Q: The target is an OmpR/PhoB-type domain-containing protein from Vibrio: MLMKREESIPKIANHVDDFKLPSKWVLNKKEFQSDTRIVRKQECGSIIGTLAEPHRKVLFYLYQNKGHVISKRVLKRVGWAGKAVTSASVLVAIYEIRRILDCRCIKTVSNEGYVLED

The starting nanobody, numbered sequentially along its chain, is: EVQLVESGGGLVQPGGSLRLSCAASGFTFSSSDMSWVRQAPGKGLEWVAVIQARGGFIDYVDSVKGRFTISRDNAKKSLYLQMNSLRAEDTAVYYCARLLGFVSLTNIERAIVRGQGTLVTVSS

Predicted complex (target, then binder):
């Protein structure tokens, strides 16, 4: 039955289309903003580095769904919406996110995707 | 001086296997994030796999996932790529790469330091 694929795709697209970054948010004692790529330490405001908008969207989505394994397909739509991107885009995003967070909290789940855990 | 010397390439039939090696020197290997990148004939560089020093995280592009395995040996300052179930589209020069602290899809050359590469040809 091919109908499941069509229903899944529209549901994922609607979820991604409604998804927006908050103007400011904190994760792992680091502060992120919607209108700048600069990432700062929450406690003192010191610059840690930068994270591009698609990568901040991927991270926030993982955070909102903490404990749930999220597929690469979903993360591609979260970060890049209707643009044609490859799995390399997700690989780049996860690498940059892990580097900025400096924690082991984003796990790779073989053949399934990624999960943010404590 | 950073040096990365790749070896293990060659001609192999589809479905076959190869193991690539990279000998590293001139930097603290154990604290460096490392990668394999490749360049198919007439095409640009593309990411294949990444292995991070901290946390031991490993990631692959979808086209090689389940077939390729990246690994490292910090004591020998070596990086490896085990390539199984090889396909014609895997034909490329494969480069050992040290990451410079960021990654780019469109400017990989500026994101890495790489060796001279080793040629892998998958052909009947």
């Amino acid at each position: 039955m091919l109908m499941k694929r069509e229903e899944s795709i529209p549901k994922i697209a609607n979820h991604v289309d409604d998804f927006k970054l908050p103007s400011k948010w904190v994760l792992n004692k680091k502060e992120f903003q919607s209108d700048t790529r600069i990432v700062r330490k929450q406690e003192c405001g010191s610059i840690i580095g930068t994270l591009a908008e698609p990568h901040r969207k991927v991270l926030f989505y993982l955070y909102q769904n903490k404990g749930h394994v999220i597929s690469k397909r979903v993360l591609k739509r979260v970060g890049w919406a209707g643009k044609a991107v490859t799995s390399a885009s997700v690989l780049v995003a996860i690498y940059e996110i892990r580097r900025i967070l400096d924690c082991r909290c984003i796990k790779t789940v073989s053949n399934e995707g990624y999960v943010l855990e404590d | 001086e950073v040096q990365l010397v790749e070896s293990g390439g060659g001609l192999v039939q589809p479905g076959g296997s190869l193991r690539l090696s990279c000998a590293a020197s001139g930097f603290t290997f154990s604290s460096s994030d490392m990668s394999w990148v490749r360049q198919a004939p007439g095409k640009g560089l593309e990411w294949v796999a990444v292995i991070q020093a901290r946390g031991g995280f490993i990631d692959y592009v979808d086209s090689v996932k389940g077939r390729f395995t990246i690994s490292r040996d910090n004591a020998k300052k070596s990086l490896y790529l085990q390539m199984n179930s090889l396909r014609a589209e895997d034909t490329a020069v494969y480069y050992c790469a040290r990451l410079l602290g960021f990654v780019s899809l469109t400017n990989i050359e500026r994101a890495i330091v790489r060796g001279q590469g080793t040629l892998v040809t998958v052909s009947s």

A: All structures and binding effects here come from computation rather than measurement.

Q: Is F to Y at position 57 of the binder predicted to strengthen or weaken binding?

A: Predicted to weaken it, so the start remains the running best. In CDR2, F57 rests against target R98 and R104. Tyrosine adds only a hydroxyl, yet the variant has no reliable pose, leaving the cause unclear.

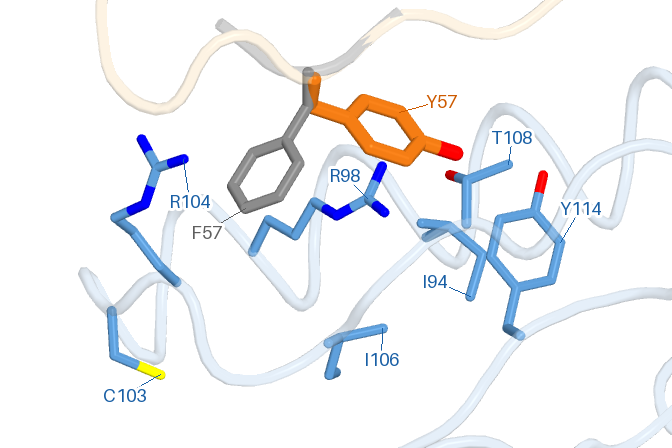
F to Y at position 57, overlaid on the earlier pose, with the old side chain gray, the new orange, and target residues including R98 and R104 blue. Here and below, any dashes link polar atoms that lie close in one sampled model; the discussion ignores those that don't recur across predictions.

Q: What does G to P at position 101 do to affinity?

A: It raises predicted affinity, and this variant becomes the running best. This CDR3 position gives up a backbone hydrogen bond to target R99. Binder L105 takes over from V103 in touching target Y95 and hydrogen bonding to E96, while V103 also leaves target V92. Proline may stiffen the loop in a useful shape.

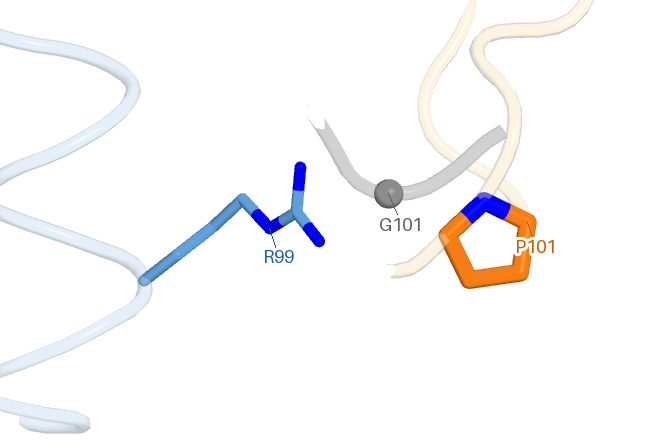
G to P at position 101, beside target R99.

Q: Does V to K at position 50 make the binder less effective?

A: Yes, far less in the prediction, with no dependable pose. V50 in CDR2 touches target L91 and Y95, a hydrophobic patch that probably suits a long, charged side chain poorly.

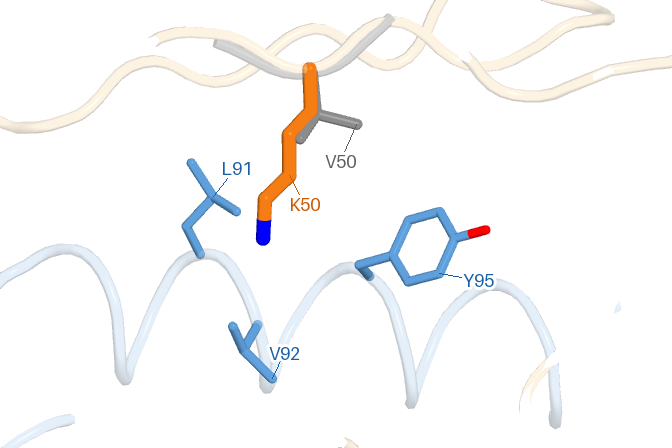
V to K at position 50, overlaid on the earlier pose near target L91, V92 and Y95.

Q: Does L to I at position 99 sacrifice binding strength?

A: Yes, a large loss is predicted. L99 in CDR3 lies against target Y95, and the variant cannot be placed confidently. Both side chains are hydrophobic and equal in size, so shape seems to matter.

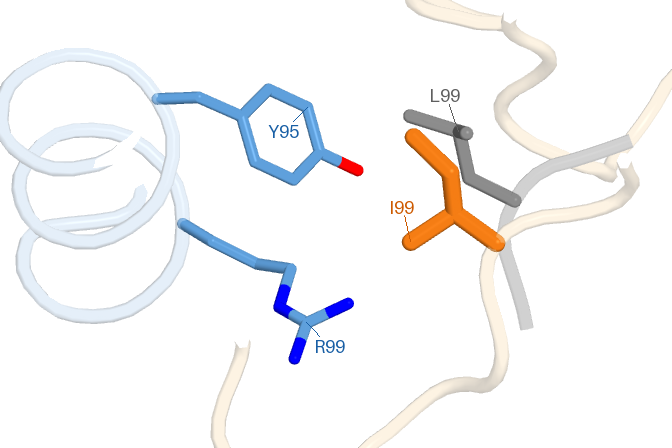
L to I at position 99, with target Y95 and R99.

Q: Does G to Y at position 55 weaken binding?

A: No, predicted binding strengthens greatly, and Y55 joins P101 in the running best. The CDR2 glycine only grazes target R104, whereas tyrosine covers D102, C103 and R104 and hydrogen bonds to the D102 backbone. That hold on a target loop apparently outweighs losing the contacts of binder V50 with target L91 and binder D59 with target T108.

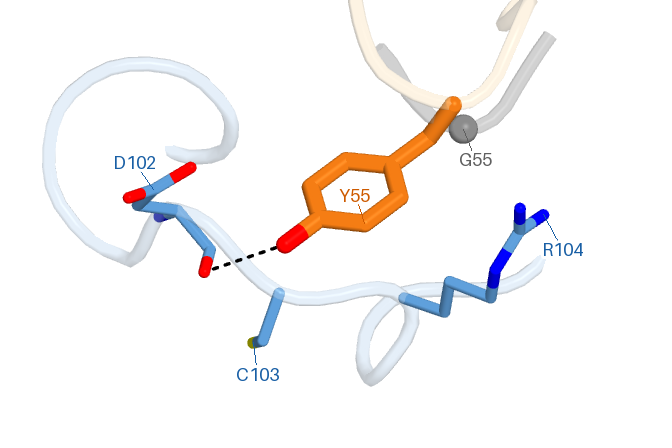
G to Y at position 55, with target D102, C103 and R104.

Q: Does E to P at position 109 make the binder stick better?

A: No, modelled binding is far worse, with no trustworthy pose. E109 has no consistent target contact, so the effect may be indirect, with proline distorting the CDR3 backbone.

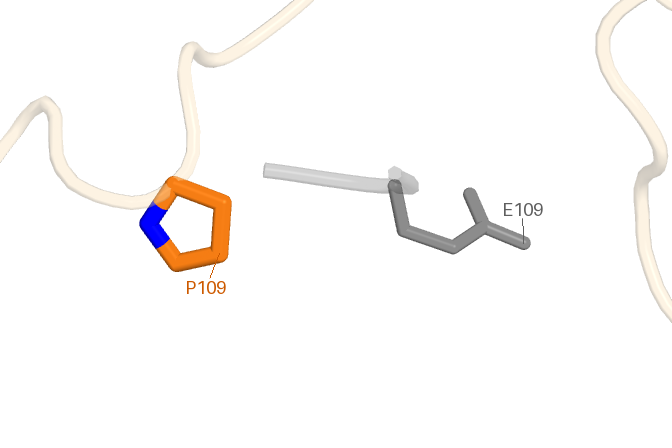
E to P at position 109, overlaid on the earlier pose, with no target residue close enough to draw.

Q: Is D to M at position 33 expected to strengthen or weaken binding?

A: Expected to weaken it sharply, leaving the pose uncertain. D33 in CDR1 touches target Y95 and hydrogen bonds to it. Methionine is probably a poor replacement for that carboxylate as a bonding partner.

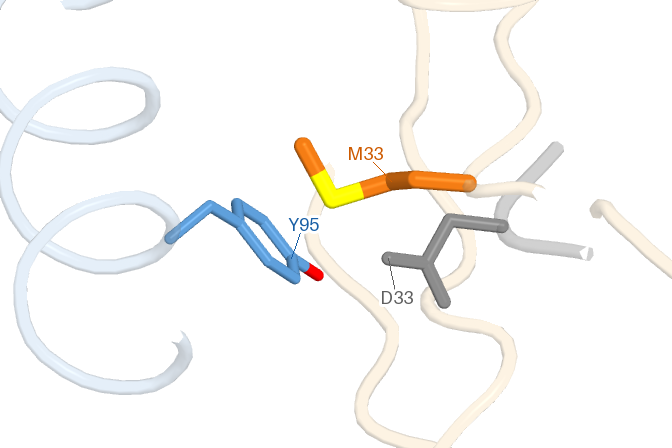
D to M at position 33, beside target Y95.

Q: What does F to V at position 57 do to affinity?

A: It lowers predicted affinity greatly. The smaller, branched valine keeps contact with target R98 but loses R104, though that alone need not be the cause.

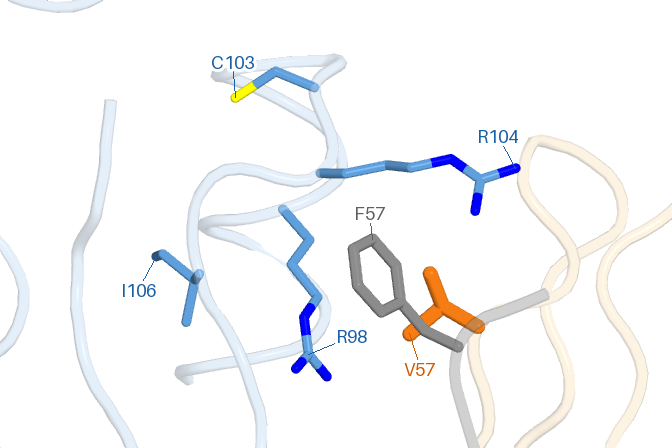
F to V at position 57, near target R98 and R104.

Q: Does Y to P at position 55 make the binder less effective?

A: Yes, it is predicted to be less effective. Proline touches target R104 but loses D102 and C103, including the hydrogen bond. Neighbouring binder R54 also loses its packing and salt bridge with target D102, suggesting that CDR2 shifts.

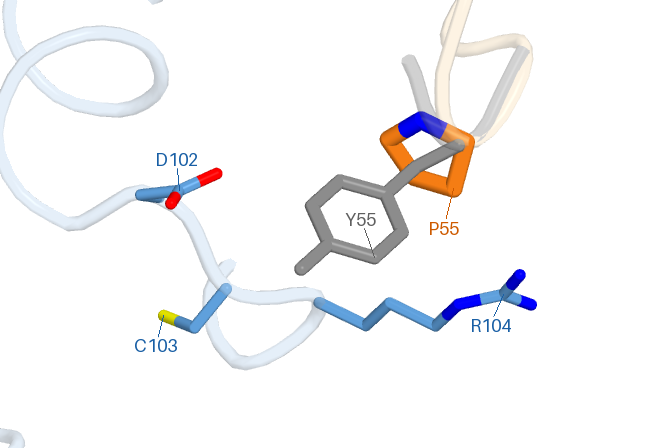
Y to P at position 55, with target D102, C103 and R104.

Q: Does Y to I at position 55 sacrifice binding strength?

A: Yes, computed strength falls steeply. Isoleucine reaches only target R104, and its side chain cannot hydrogen bond to D102. Hydrophobic bulk alone seems insufficient here.

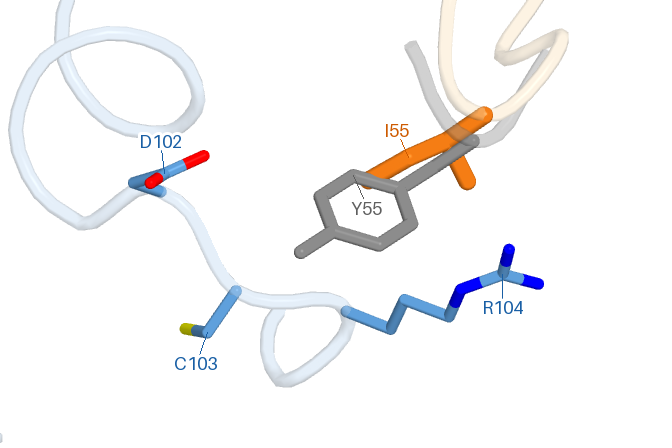
Y to I at position 55, with target D102, C103 and R104.

Q: Does F to N at position 57 weaken binding?

A: No, predicted binding looks about the same, and the running best keeps F57. Like valine, asparagine retains target R98 and loses R104, so these contacts do not explain why the two fare so differently.

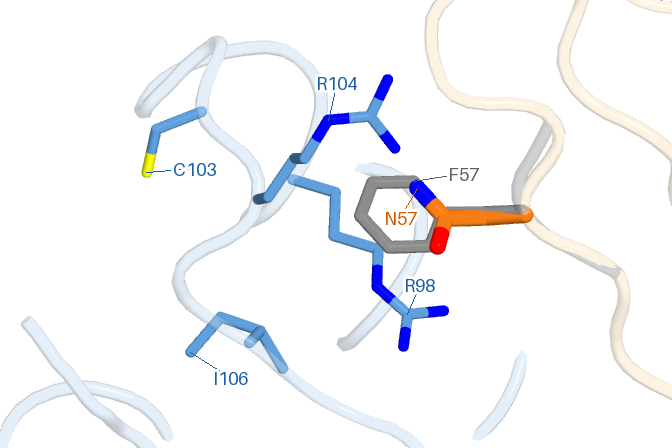
F to N at position 57, near target R98 and R104.

Q: Does L to N at position 105 make the binder stick better?

A: No, modelled binding stays roughly level, and L105 is retained. Asparagine gives up leucine's contacts with target V92, Y95 and E96. Binder V103 now leans on target E96, which may partly compensate.

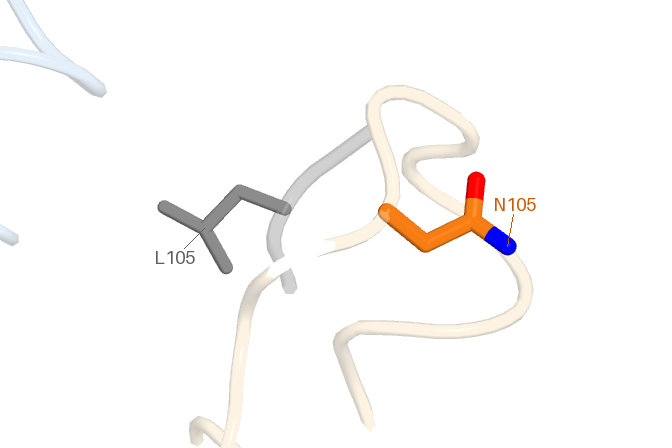
L to N at position 105, with the old binder overlaid on the new pose and no target residue close enough to draw.

Q: Is L to Y at position 99 predicted to strengthen or weaken binding?

A: Predicted to weaken it greatly. Tyrosine still meets target Y95, but binder L105 loses its backbone hydrogen bond to target E96. The larger ring may nudge CDR3 out of place.

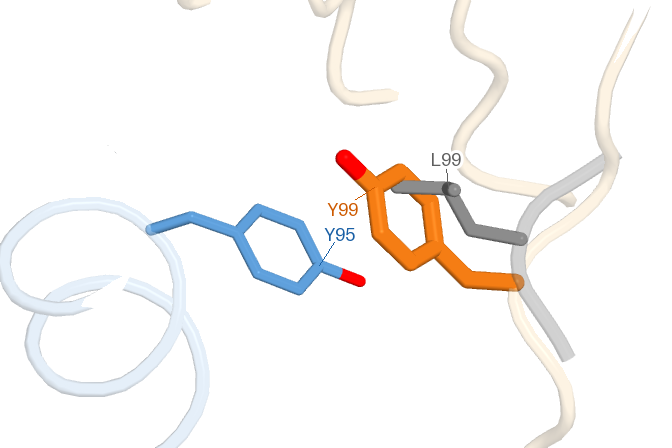
L to Y at position 99, beside target Y95.

Q: What does V to W at position 103 do to affinity?

A: It lowers computed affinity drastically, and no convincing pose emerges. In the running best, V103 only brushes target R99, but CDR3 may lack room there for tryptophan.

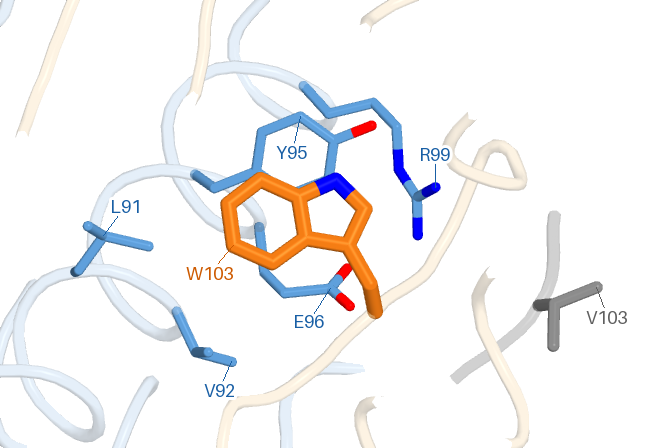
V to W at position 103, overlaid on the earlier pose near target Y95, E96 and R99.

Q: Does D to L at position 33 make the binder less effective?

A: Yes, much less by prediction, with no reliable pose. Leucine's side chain cannot reproduce the hydrogen bond to target Y95. Together with methionine, it suggests this position needs polarity.

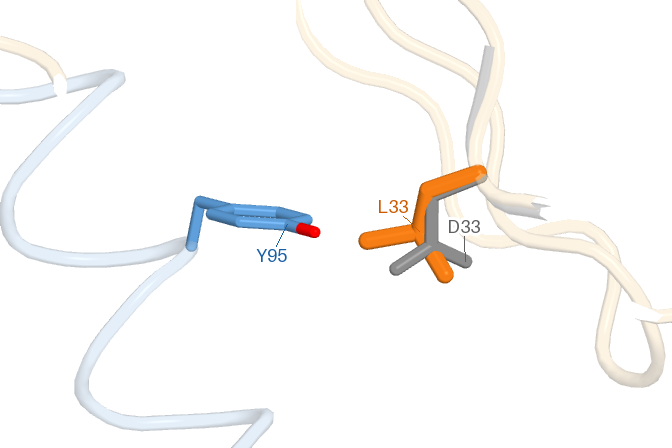
D to L at position 33, overlaid on the earlier pose beside target Y95.

Q: Does Y to D at position 55 sacrifice binding strength?

A: Yes, predicted strength drops. Aspartate forms a salt bridge with target R104, and binder D59 regains its hydrogen bond to target T108. These apparently cannot offset losing tyrosine's contacts with target D102 and C103, plus binder R54's packing against D102.

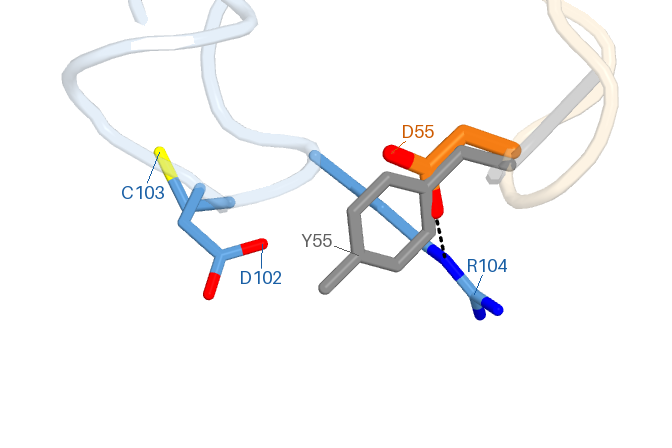
Y to D at position 55, with target D102, C103 and R104.

Q: Does S to A at position 104 weaken binding?

A: No, computed binding looks unaffected, and the running best keeps serine. Either CDR3 residue only skims target E96, so the hydroxyl probably contributes little.

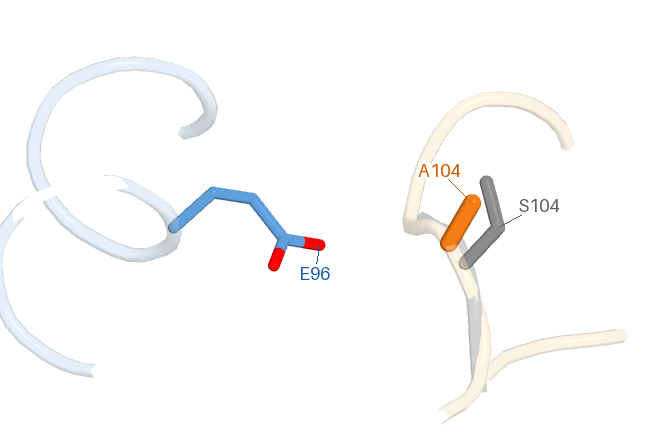
S to A at position 104, beside target E96.

Q: Does V to G at position 50 make the binder stick better?

A: No, predicted binding is far worse and the pose is uncertain. Glycine removes the side chain that meets target Y95, probably leaving a gap or loosening the backbone.

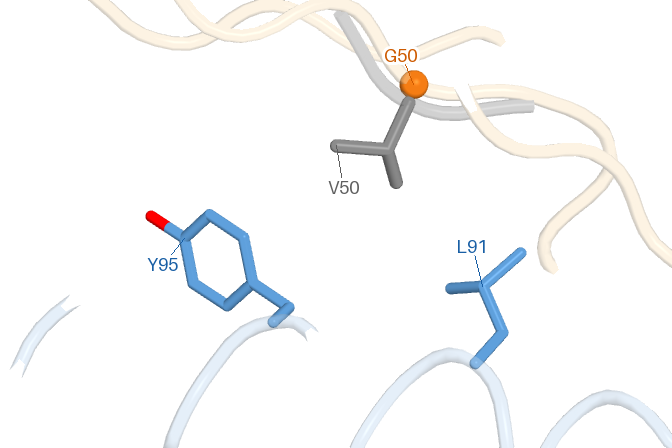
V to G at position 50, overlaid on the earlier pose near target L91 and Y95.

Q: Which variant ranks highest overall?

A: The one with two substitutions, G to P at position 101 and G to Y at position 55. It is predicted to bind far better than the start, with moderate confidence in its interface. Its sequence is: EVQLVESGGGLVQPGGSLRLSCAASGFTFSSSDMSWVRQAPGKGLEWVAVIQARYGFIDYVDSVKGRFTISRDNAKKSLYLQMNSLRAEDTAVYYCARLLPFVSLTNIERAIVRGQGTLVTVSS

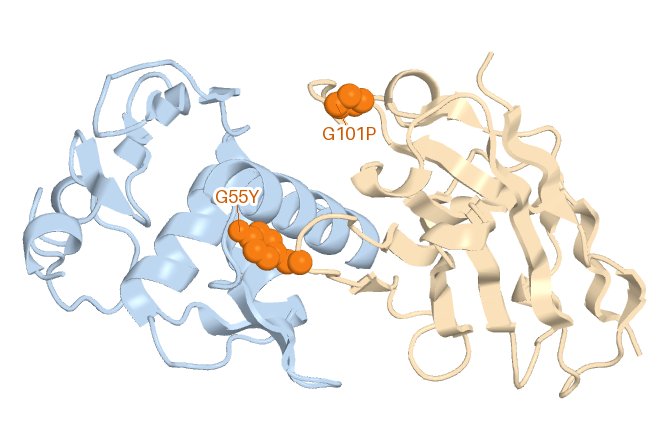
The final complex, with the target pale blue, the binder pale orange, and binder Y55 and P101 as orange spheres.

Q: What does this target want from a binder?

A: The predictions favor surrounding Y95, on a target helix, with a hydrogen-bonding D33 and closely fitting hydrophobic V50 and L99. At the target loop from D102 to R104, they favor binder Y55, which offers both a ring and a hydrogen bond, beside the positive R54. They also favor proline at binder position 101. Binder D59 and D62 form salt bridges with target R98 and K72 respectively, though no variant tests them.

In the binder, the predictions tolerate asparagine at 57 or 105 and alanine at 104. They disfavor hydrophobic replacements at 33, lysine or glycine at 50, proline, isoleucine or aspartate at 55, tyrosine or valine at 57, isoleucine or tyrosine at 99, tryptophan at 103 and proline at 109.